The starting design was a 116-residue nanobody modelled against a Streptomyces protein containing a resolvase/invertase-type recombinase catalytic domain. It sat side-on, presenting a framework face as well as its loops.

Target sequence: MTSQSTTRASSTLTDWMDRDNEINRWLRPNVPRVASDRLVQLMKLRREQMERRLEALRVRGRVPRIVLYARTVNGQSPDRSLAAAREFAERMGWQSGDQTFTDCRSLATPEDRYGWLQIKQHVTSGYADGVVALTRAAISPQLDEYETELNWFAGHSGGFIALVHAENVVPQ

Starting nanobody: EVQLVESGGGLVQAGGSLGLSCSASGLTFSTYSMGWYRQAPGKQREFVARIRTDGSTKYADTVKGRFTISRDNAKNTVYLQMNSLKPEDTAVYYCSSLKKGLKEYWGQGTLVTVSS

This is the structural model for those sequences.
Amino acid sequence: MTSQSTTRASSTLTDWMDRDNEINRWLRPNVPRVASDRLVQLMKLRREQMERRLEALRVRGRVPRIVLYARTVNGQSPDRSLAAAREFAERMGWQSGDQTFTDCRSLATPEDRYGWLQIKQHVTSGYADGVVALTRAAISPQLDEYETELNWFAGHSGGFIALVHAENVVPQ
Amino acid sequence: EVQLVESGGGLVQAGGSLGLSCSASGLTFSTYSMGWYRQAPGKQREFVARIRTDGSTKYADTVKGRFTISRDNAKNTVYLQMNSLKPEDTAVYYCSSLKKGLKEYWGQGTLVTVSS
Repeated sequence: MTSQSTTRASSTLTDWMDRDNEINRWLRPNVPRVASDRLVQLMKLRREQMERRLEALRVRGRVPRIVLYARTVNGQSPDRSLAAAREFAERMGWQSGDQTFTDCRSLATPEDRYGWLQIKQHVTSGYADGVVALTRAAISPQLDEYETELNWFAGHSGGFIALVHAENVVPQ
Repeated sequence: EVQLVESGGGLVQAGGSLGLSCSASGLTFSTYSMGWYRQAPGKQREFVARIRTDGSTKYADTVKGRFTISRDNAKNTVYLQMNSLKPEDTAVYYCSSLKKGLKEYWGQGTLVTVSS
């Protein structure tokens, strides 16, 4: 039980992070807290689906099969993002094969992107258990669109999304 | 069993117009979002336009104002009217169908060549 793990305000106020967060809530009421709280909720949704699928695979003694996804907006090469996603999959012990999908120079929403649609087809057909991407912004910088994709994975395929960098991290 | 068949492709001069159509069979057409994608040689297939079941439309930025998508549910047909064509519009154009993220069907494609 987590009754003591984060009780920063209980016995001592030695954790400046906990104190700073509480002060910010009172001193900055107009800070867009909804976006921050929403990112945490979306991260939890994604991780719960991923953990559920990984557990089911583990019980059956199967190694997750994943595909790699990268999206670029300004014509940049997707190669570094794909390499990072592959390295992540290797560290997790997942099978990535040769299948990669990209949407270069794409401002389209996920539902219209050819590469992302191919990912969904692979997950639905059972060829892949999940997808690895660098960040949530690779899927969509718009939180409503991103949530729609998370719900699609949770509801239709049982596949998962893994991110090299969590939703609240900006990669360099 | 599902078939999407594009037609209307061809050679056209820059600044010209061309109308594409896509006939669908083997599906309940009115329940599918219909779209057009294109693929130039050596490039990835990219989104062009989509028309949803409620008639709402969406376009890639590169074609807004020049292309118009429409559908006729009675004829099981989706159309792409392309105006003010540019050489960079040269591509194979593909018709697609999608229903709530389920399996997407694709046509064989029709070639559009825009000469300068």

Residues are numbered sequentially along each chain, not by an antibody scheme. All structures and binding outcomes here were computed, and none was measured.

The binder's framework residues Tyr37, Arg45 and Trp106 gathered around target Tyr114. Tyr37 also hydrogen-bonded to the backbone of target Asp112, Phe47 rested against target Ala108 and Asp112, and Gln44 reached target Thr102 and Cys104. In CDR2, binder Arg50, Arg52 and Lys58 faced the target's acidic pair, Glu111 and Asp112. In CDR3, binder Glu104 leaned on target Leu117. Each step mutated the template, meaning the best design so far, and was compared with it.

The first step combined R50Y and K58Y, and the mutant looked like a large step backward in predicted binding. Binder Arg50 and Lys58 had both formed salt bridges with target Asp112, while hydrogen-bonding to the Glu111 backbone and to Thr109, respectively. The variant could not be placed reliably on the target. Tyrosine has no positive charge to offer a carboxylate, a plausible cause, though the paired change could not assign blame.

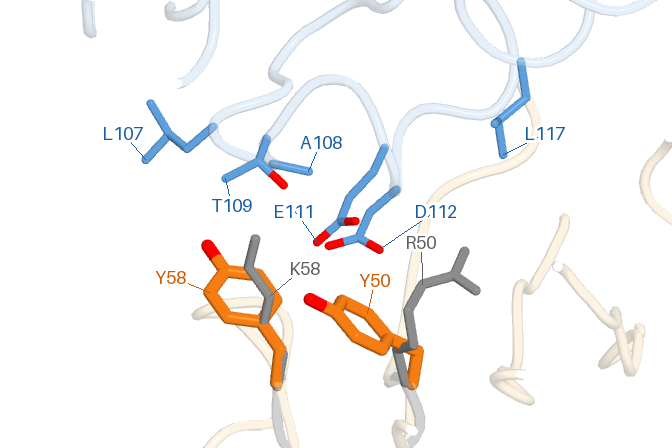
R50Y and K58Y overlaid on the template's pose near target Thr109, Glu111 and Asp112, with old side chains gray, new ones orange and target residues blue. These views use one predicted model apiece and draw its polar contacts as dashes; only those that persist from model to model count as bonds in the text.

Swapping in R52Y left a weaker predicted binder. Binder Arg52 had made a salt bridge with target Glu111, which the neutral tyrosine only grazed. Binder Gln44 also slipped away from target Cys104. The template was kept.

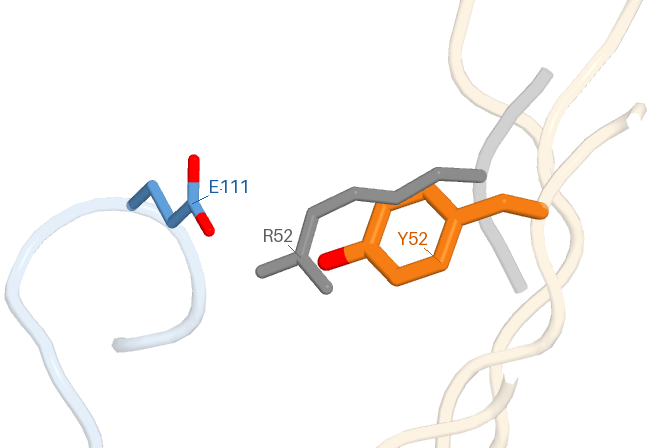
R52Y beside target Glu111.

In the variant with R50N and K103R, predicted recognition of the target was much poorer. No dependable complex emerged. Asparagine is too short and uncharged to reproduce binder Arg50's bridge to target Asp112, whereas binder Lys103 had only brushed target Gln121. That made position 50 the likelier cause, without proving it.

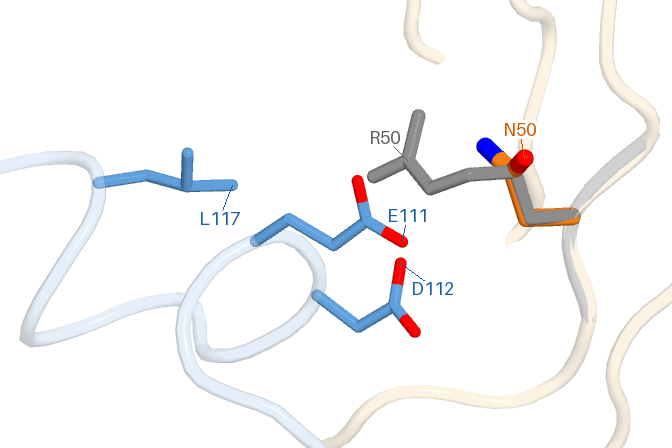
R50N overlaid on the template's pose near target Glu111, Asp112 and Leu117.

Next came R52K, modelled to bind about as tightly as the template, which stayed in place. The lysine hardly reached target Glu111, and binder Gln44 again lost target Cys104. Since tyrosine had given up the same contacts and fared worse, those losses alone could not explain its result. A positive charge near the acidic pair may be enough here, even without a steady salt bridge.

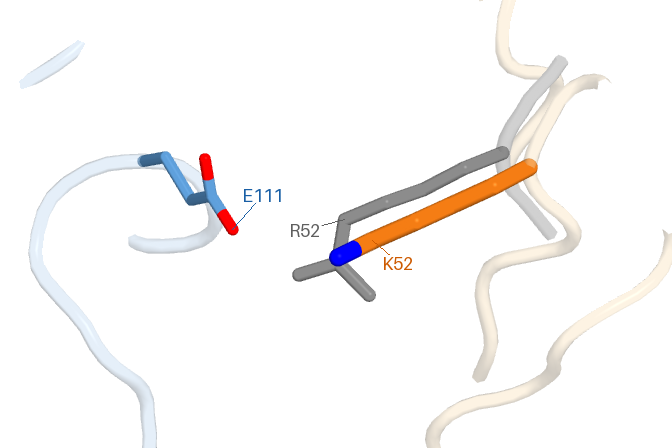
R52K beside target Glu111.

What G101L did to predicted binding was weaken it. Binder Gly101, in CDR3, had no lasting contact, and the leucine settled against target Trp152. A hydrophobic side chain on an indole ring sounds favorable, so the contacts did not explain the result. Perhaps the loop accommodated the extra bulk poorly.

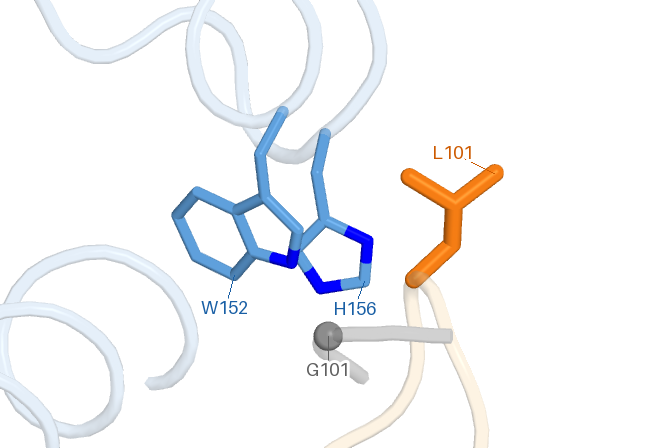
G101L near target Trp152 and His156, with the old binder overlaid on the new pose.

Against the target, the variant with R52L and L98I was predicted to perform far worse than the template. It found no convincing placement. Leucine removed the charge that binder Arg52 had presented to target Glu111, while binder Leu98 had only skimmed target Glu111 and Leu117. The lost charge probably mattered, but isoleucine's branching near the backbone could also have disturbed CDR3.

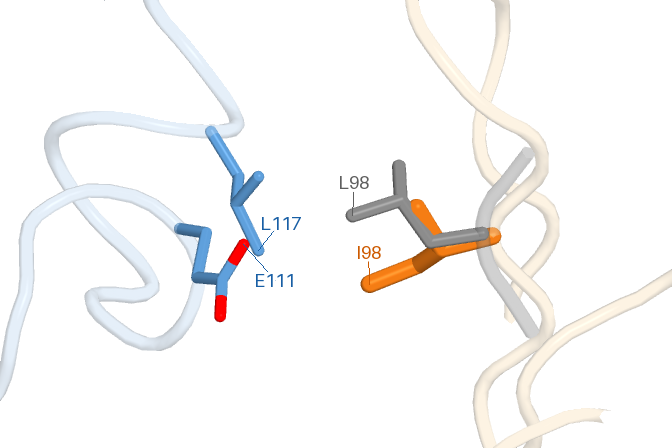
L98I near target Glu111 and Leu117.

The L102A mutant looked like a wash in the prediction. Binder Leu102 had made only glancing contact with target His156, and alanine made none that persisted. Binder Gln44 lost target Cys104 here too. The leucine apparently contributed little in this pose, and the template was unchanged.

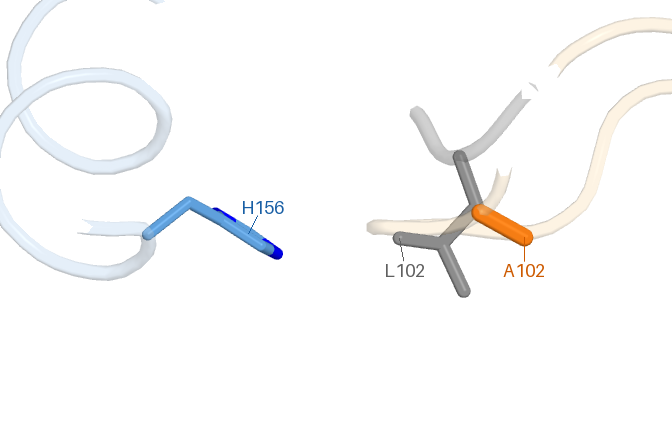
L102A near target His156.

Introducing R50Y alone gave a far weaker predicted binder. With binder Arg50's salt bridge to target Asp112 and its hydrogen bond to the Glu111 backbone removed, the model could not settle on a complex. This isolated one half of the first step: replacing Arg50 was sufficient for a large loss, even with Lys58 present.

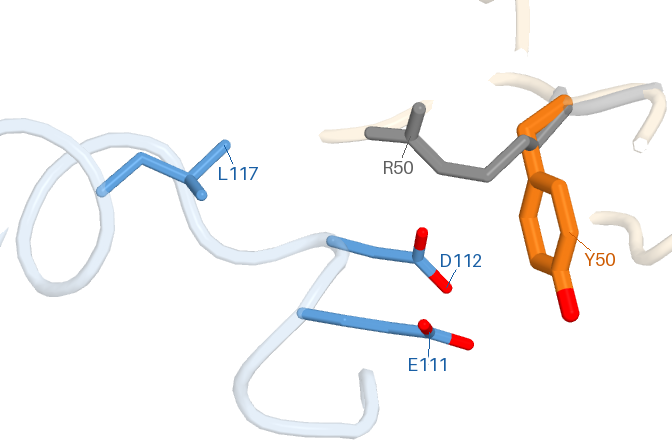
R50Y overlaid on the template's pose near target Glu111, Asp112 and Leu117.

With K100M and G101Y together, modelled recognition was much poorer. The binding pose became uncertain, although binder Lys100 had merely brushed target His156 and Gly101 had held nothing steadily. Lost contacts therefore explained little. A large residue at 101 may again have been awkward, but the methionine's share was unknown.

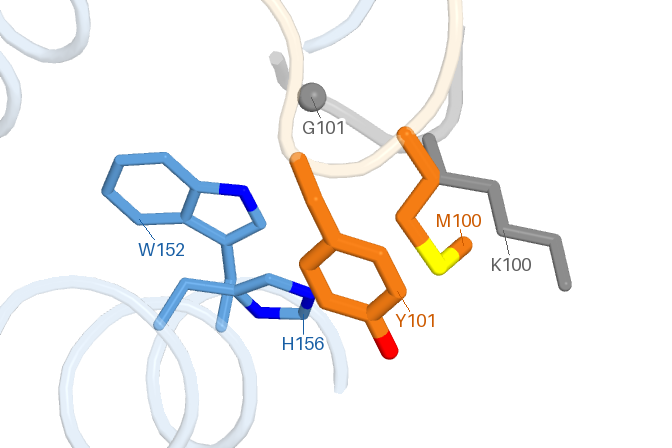
K100M and G101Y overlaid on the template's pose near target Trp152 and His156.

The pair K58H and L98M produced a far looser predicted binder than the template. No trustworthy pose was found. Histidine is shorter than lysine and mostly neutral, so it would struggle to keep binder Lys58's links to target Thr109 and Asp112. Binder Leu98 had been marginal at the interface, but its replacement could not be ruled out as a cause.

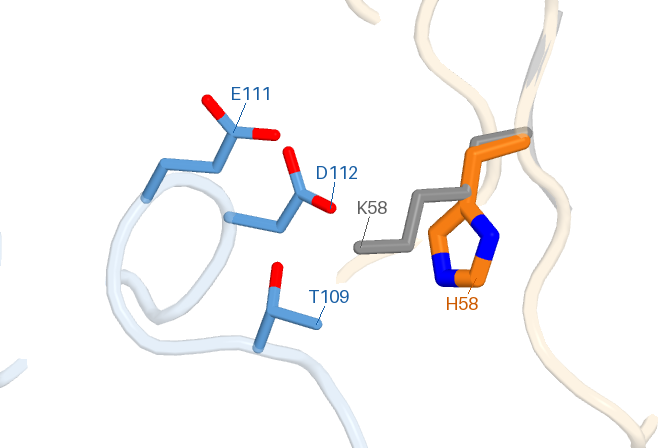
K58H overlaid on the template's pose near target Thr109, Glu111 and Asp112.

The combined effect of R50L and G101Q was to weaken predicted binding sharply. Again the complex could not be modelled with confidence. Leucine at binder position 50 offered target Asp112 neither charge nor a side-chain hydrogen bond, consistent with the earlier losses there. Any effect of glutamine at 101 could not be separated out.

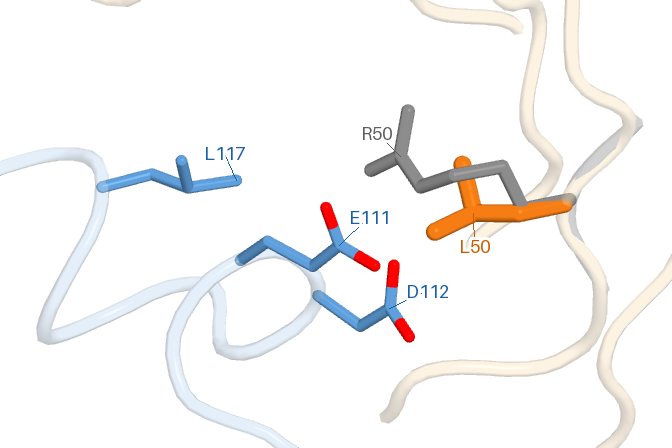
R50L overlaid on the template's pose near target Glu111, Asp112 and Leu117.

The E104L variant was predicted to perform better than the template. Binder Glu104 had rested against target Leu117, and the leucine lay against both Leu117 and Gln121, along one face of a helix. A nonpolar side chain probably suited that surface better than a carboxylate, which is costly to strip of water. The gain came even though binder Gln44 lost its packing against target Thr102 and its hold on Cys104. E104L was carried forward into a new template.

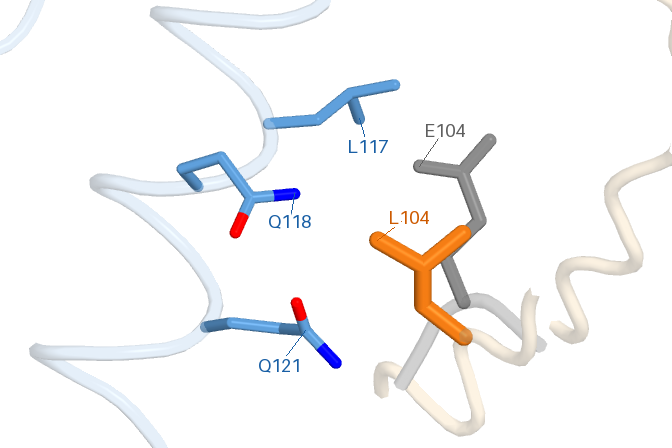
E104L beside target Leu117, Gln118 and Gln121.

The mutant carrying K58S and L104S looked like a setback in predicted binding. Binder Ser58 lacked the lysine's hydrogen bond to target Thr109 and its bridge to Asp112, which it scarcely reached. Binder Ser104 only grazed target Leu117 and Gln121. Serine seemed too short at both sites, though their separate costs were unknown.

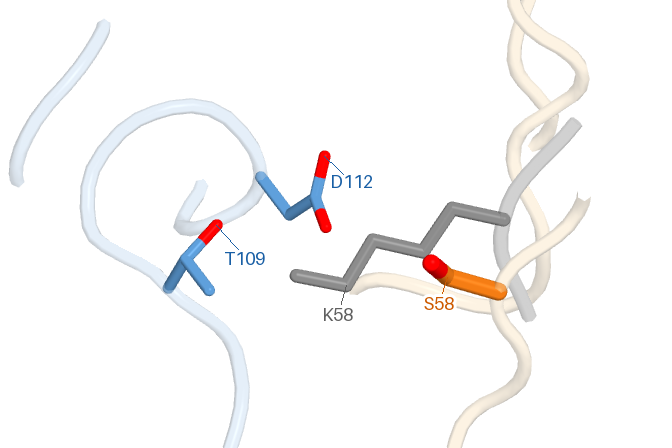
K58S near target Thr109 and Asp112.

Swapping in R52Y and L104K left a much weaker predicted binder. This time binder Tyr52 hydrogen-bonded to target Glu111, in place of the salt bridge. Binder Lys104 kept target Leu117 but lost Gln121, and binder Gln44 regained its bond to the target's Cys104 backbone. R52Y had already been unfavorable alone, and putting a charge back at 104 may have added to the damage.

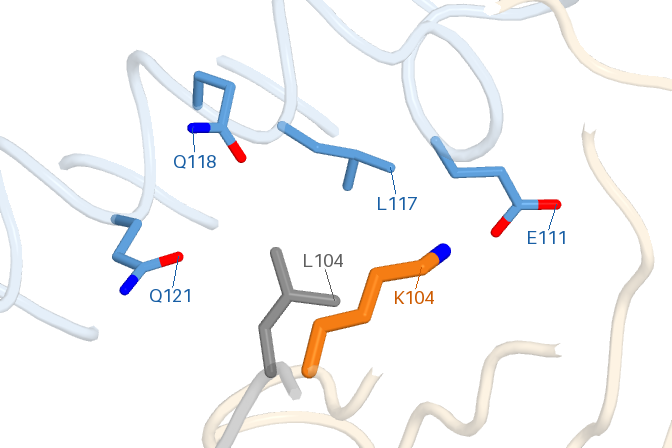
L104K near target Glu111, Leu117, Gln118 and Gln121.

In the R50E variant, predicted recognition was far poorer. Binder Arg50's salt bridge with target Asp112 was no longer possible, and no credible pose remained. The mutation put a negative charge where the acidic pair had faced a positive one, so repulsion probably compounded the loss.

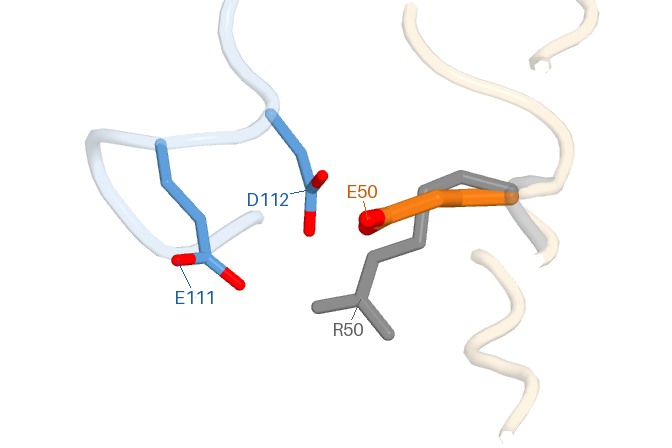
R50E overlaid on the template's pose near target Glu111 and Asp112.

With R52P and L102M, the nanobody was modelled as a looser binder than the template. Binder Pro52 gave up the bridge to target Glu111. In this template binder Leu102 had come to lie against target Thr124 and Trp152, and methionine held neither, so the earlier tolerance of alanine might no longer have applied. New contacts from binder Gln44 to the target's Thr102 backbone and from binder Arg50 to target Glu111 evidently did not compensate.

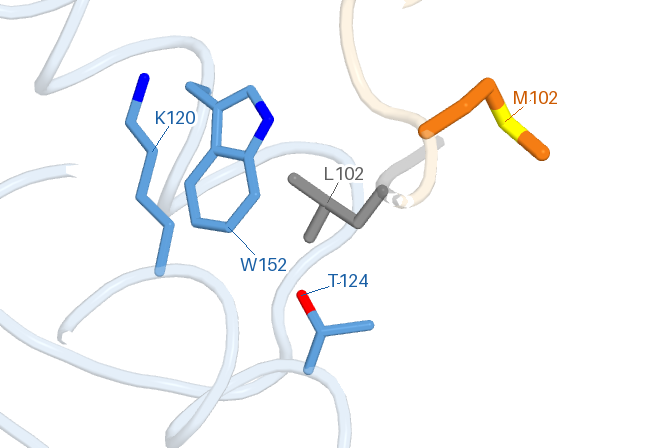
L102M near target Lys120, Thr124 and Trp152.

What K100N and G101S did together was strengthen predicted binding. Binder Lys100 and Gly101 had only brushed target His156. Asn100 and Ser101 both formed backbone hydrogen bonds with target Trp152, and the serine also nestled against it. Binder Gln44 gained a bond to the target's Thr102 backbone. Small polar residues may have let the loop approach the tryptophan in a way that bulkier ones had not. Neither mutation could be credited alone, and both joined E104L in the template.

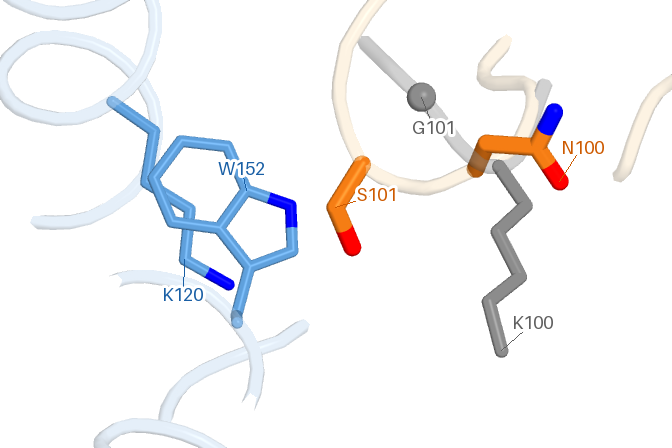
K100N and G101S near target Lys120 and Trp152, with the old binder overlaid on the new pose.

The variant with K58R and L98N was predicted to outperform the template. Binder Lys58 had been hydrogen-bonding to target Thr109 and bridging to Glu111 and Asp112, whereas the arginine simply lay against Thr109. Binder Asn98, like the leucine before it, hardly met target Glu111 and Leu117. Elsewhere, binder Arg50 gained a salt bridge to Glu111 and Ser101 moved against target Lys120, while Leu104 lost a backbone hydrogen bond to target Gln121. The mutated residues' own contacts did not explain the gain, which may have come from this wider readjustment. Both mutations were kept.

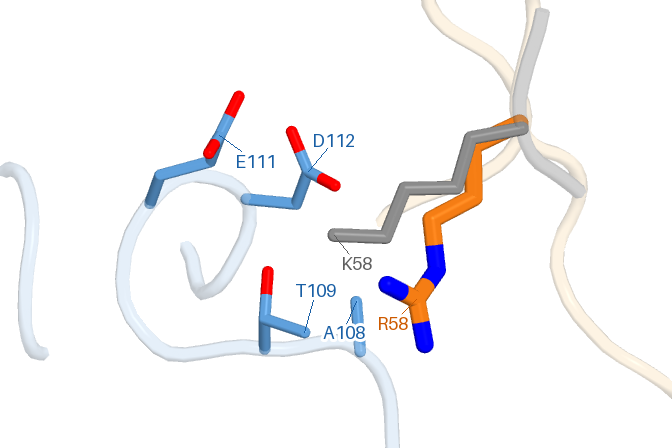
K58R near target Ala108, Thr109, Glu111 and Asp112.

That design, carrying K58R, L98N, K100N, G101S and E104L, was the best overall. Its interface was modelled with confidence, and its predicted binding was far better than that of the start.

Final nanobody: EVQLVESGGGLVQAGGSLGLSCSASGLTFSTYSMGWYRQAPGKQREFVARIRTDGSTRYADTVKGRFTISRDNAKNTVYLQMNSLKPEDTAVYYCSSNKNSLKLYWGQGTLVTVSS

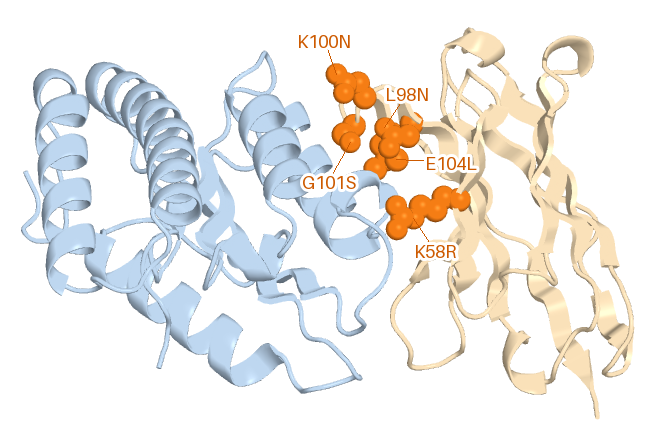
The whole final complex, with the target pale blue, the binder pale orange and side chains that differ from the start as orange spheres.

For this target, the predictions favor positive charge facing Glu111 and Asp112. Binder Arg50 mattered most clearly: it finally bridged to both, and every variant that replaced it lost a reliable pose. Position 52 accepted arginine or lysine, and the better designs kept a long basic residue at 58, near target Thr109. Binder Tyr37, Arg45, Phe47 and Trp106 continued to cover the patch formed by target Ala108, Asp112 and Tyr114, although they were never varied.

In CDR3, the predictions favor leucine at 104 against target Leu117 and Gln121, and the small polar pair Asn100 and Ser101 beside target Trp152, with the serine also hydrogen-bonding to target Lys120 and Leu102 resting on the tryptophan. They argue against neutral or acidic replacements for the basic CDR2 residues, bulky side chains at 101 and, less certainly, short or charged ones at 104.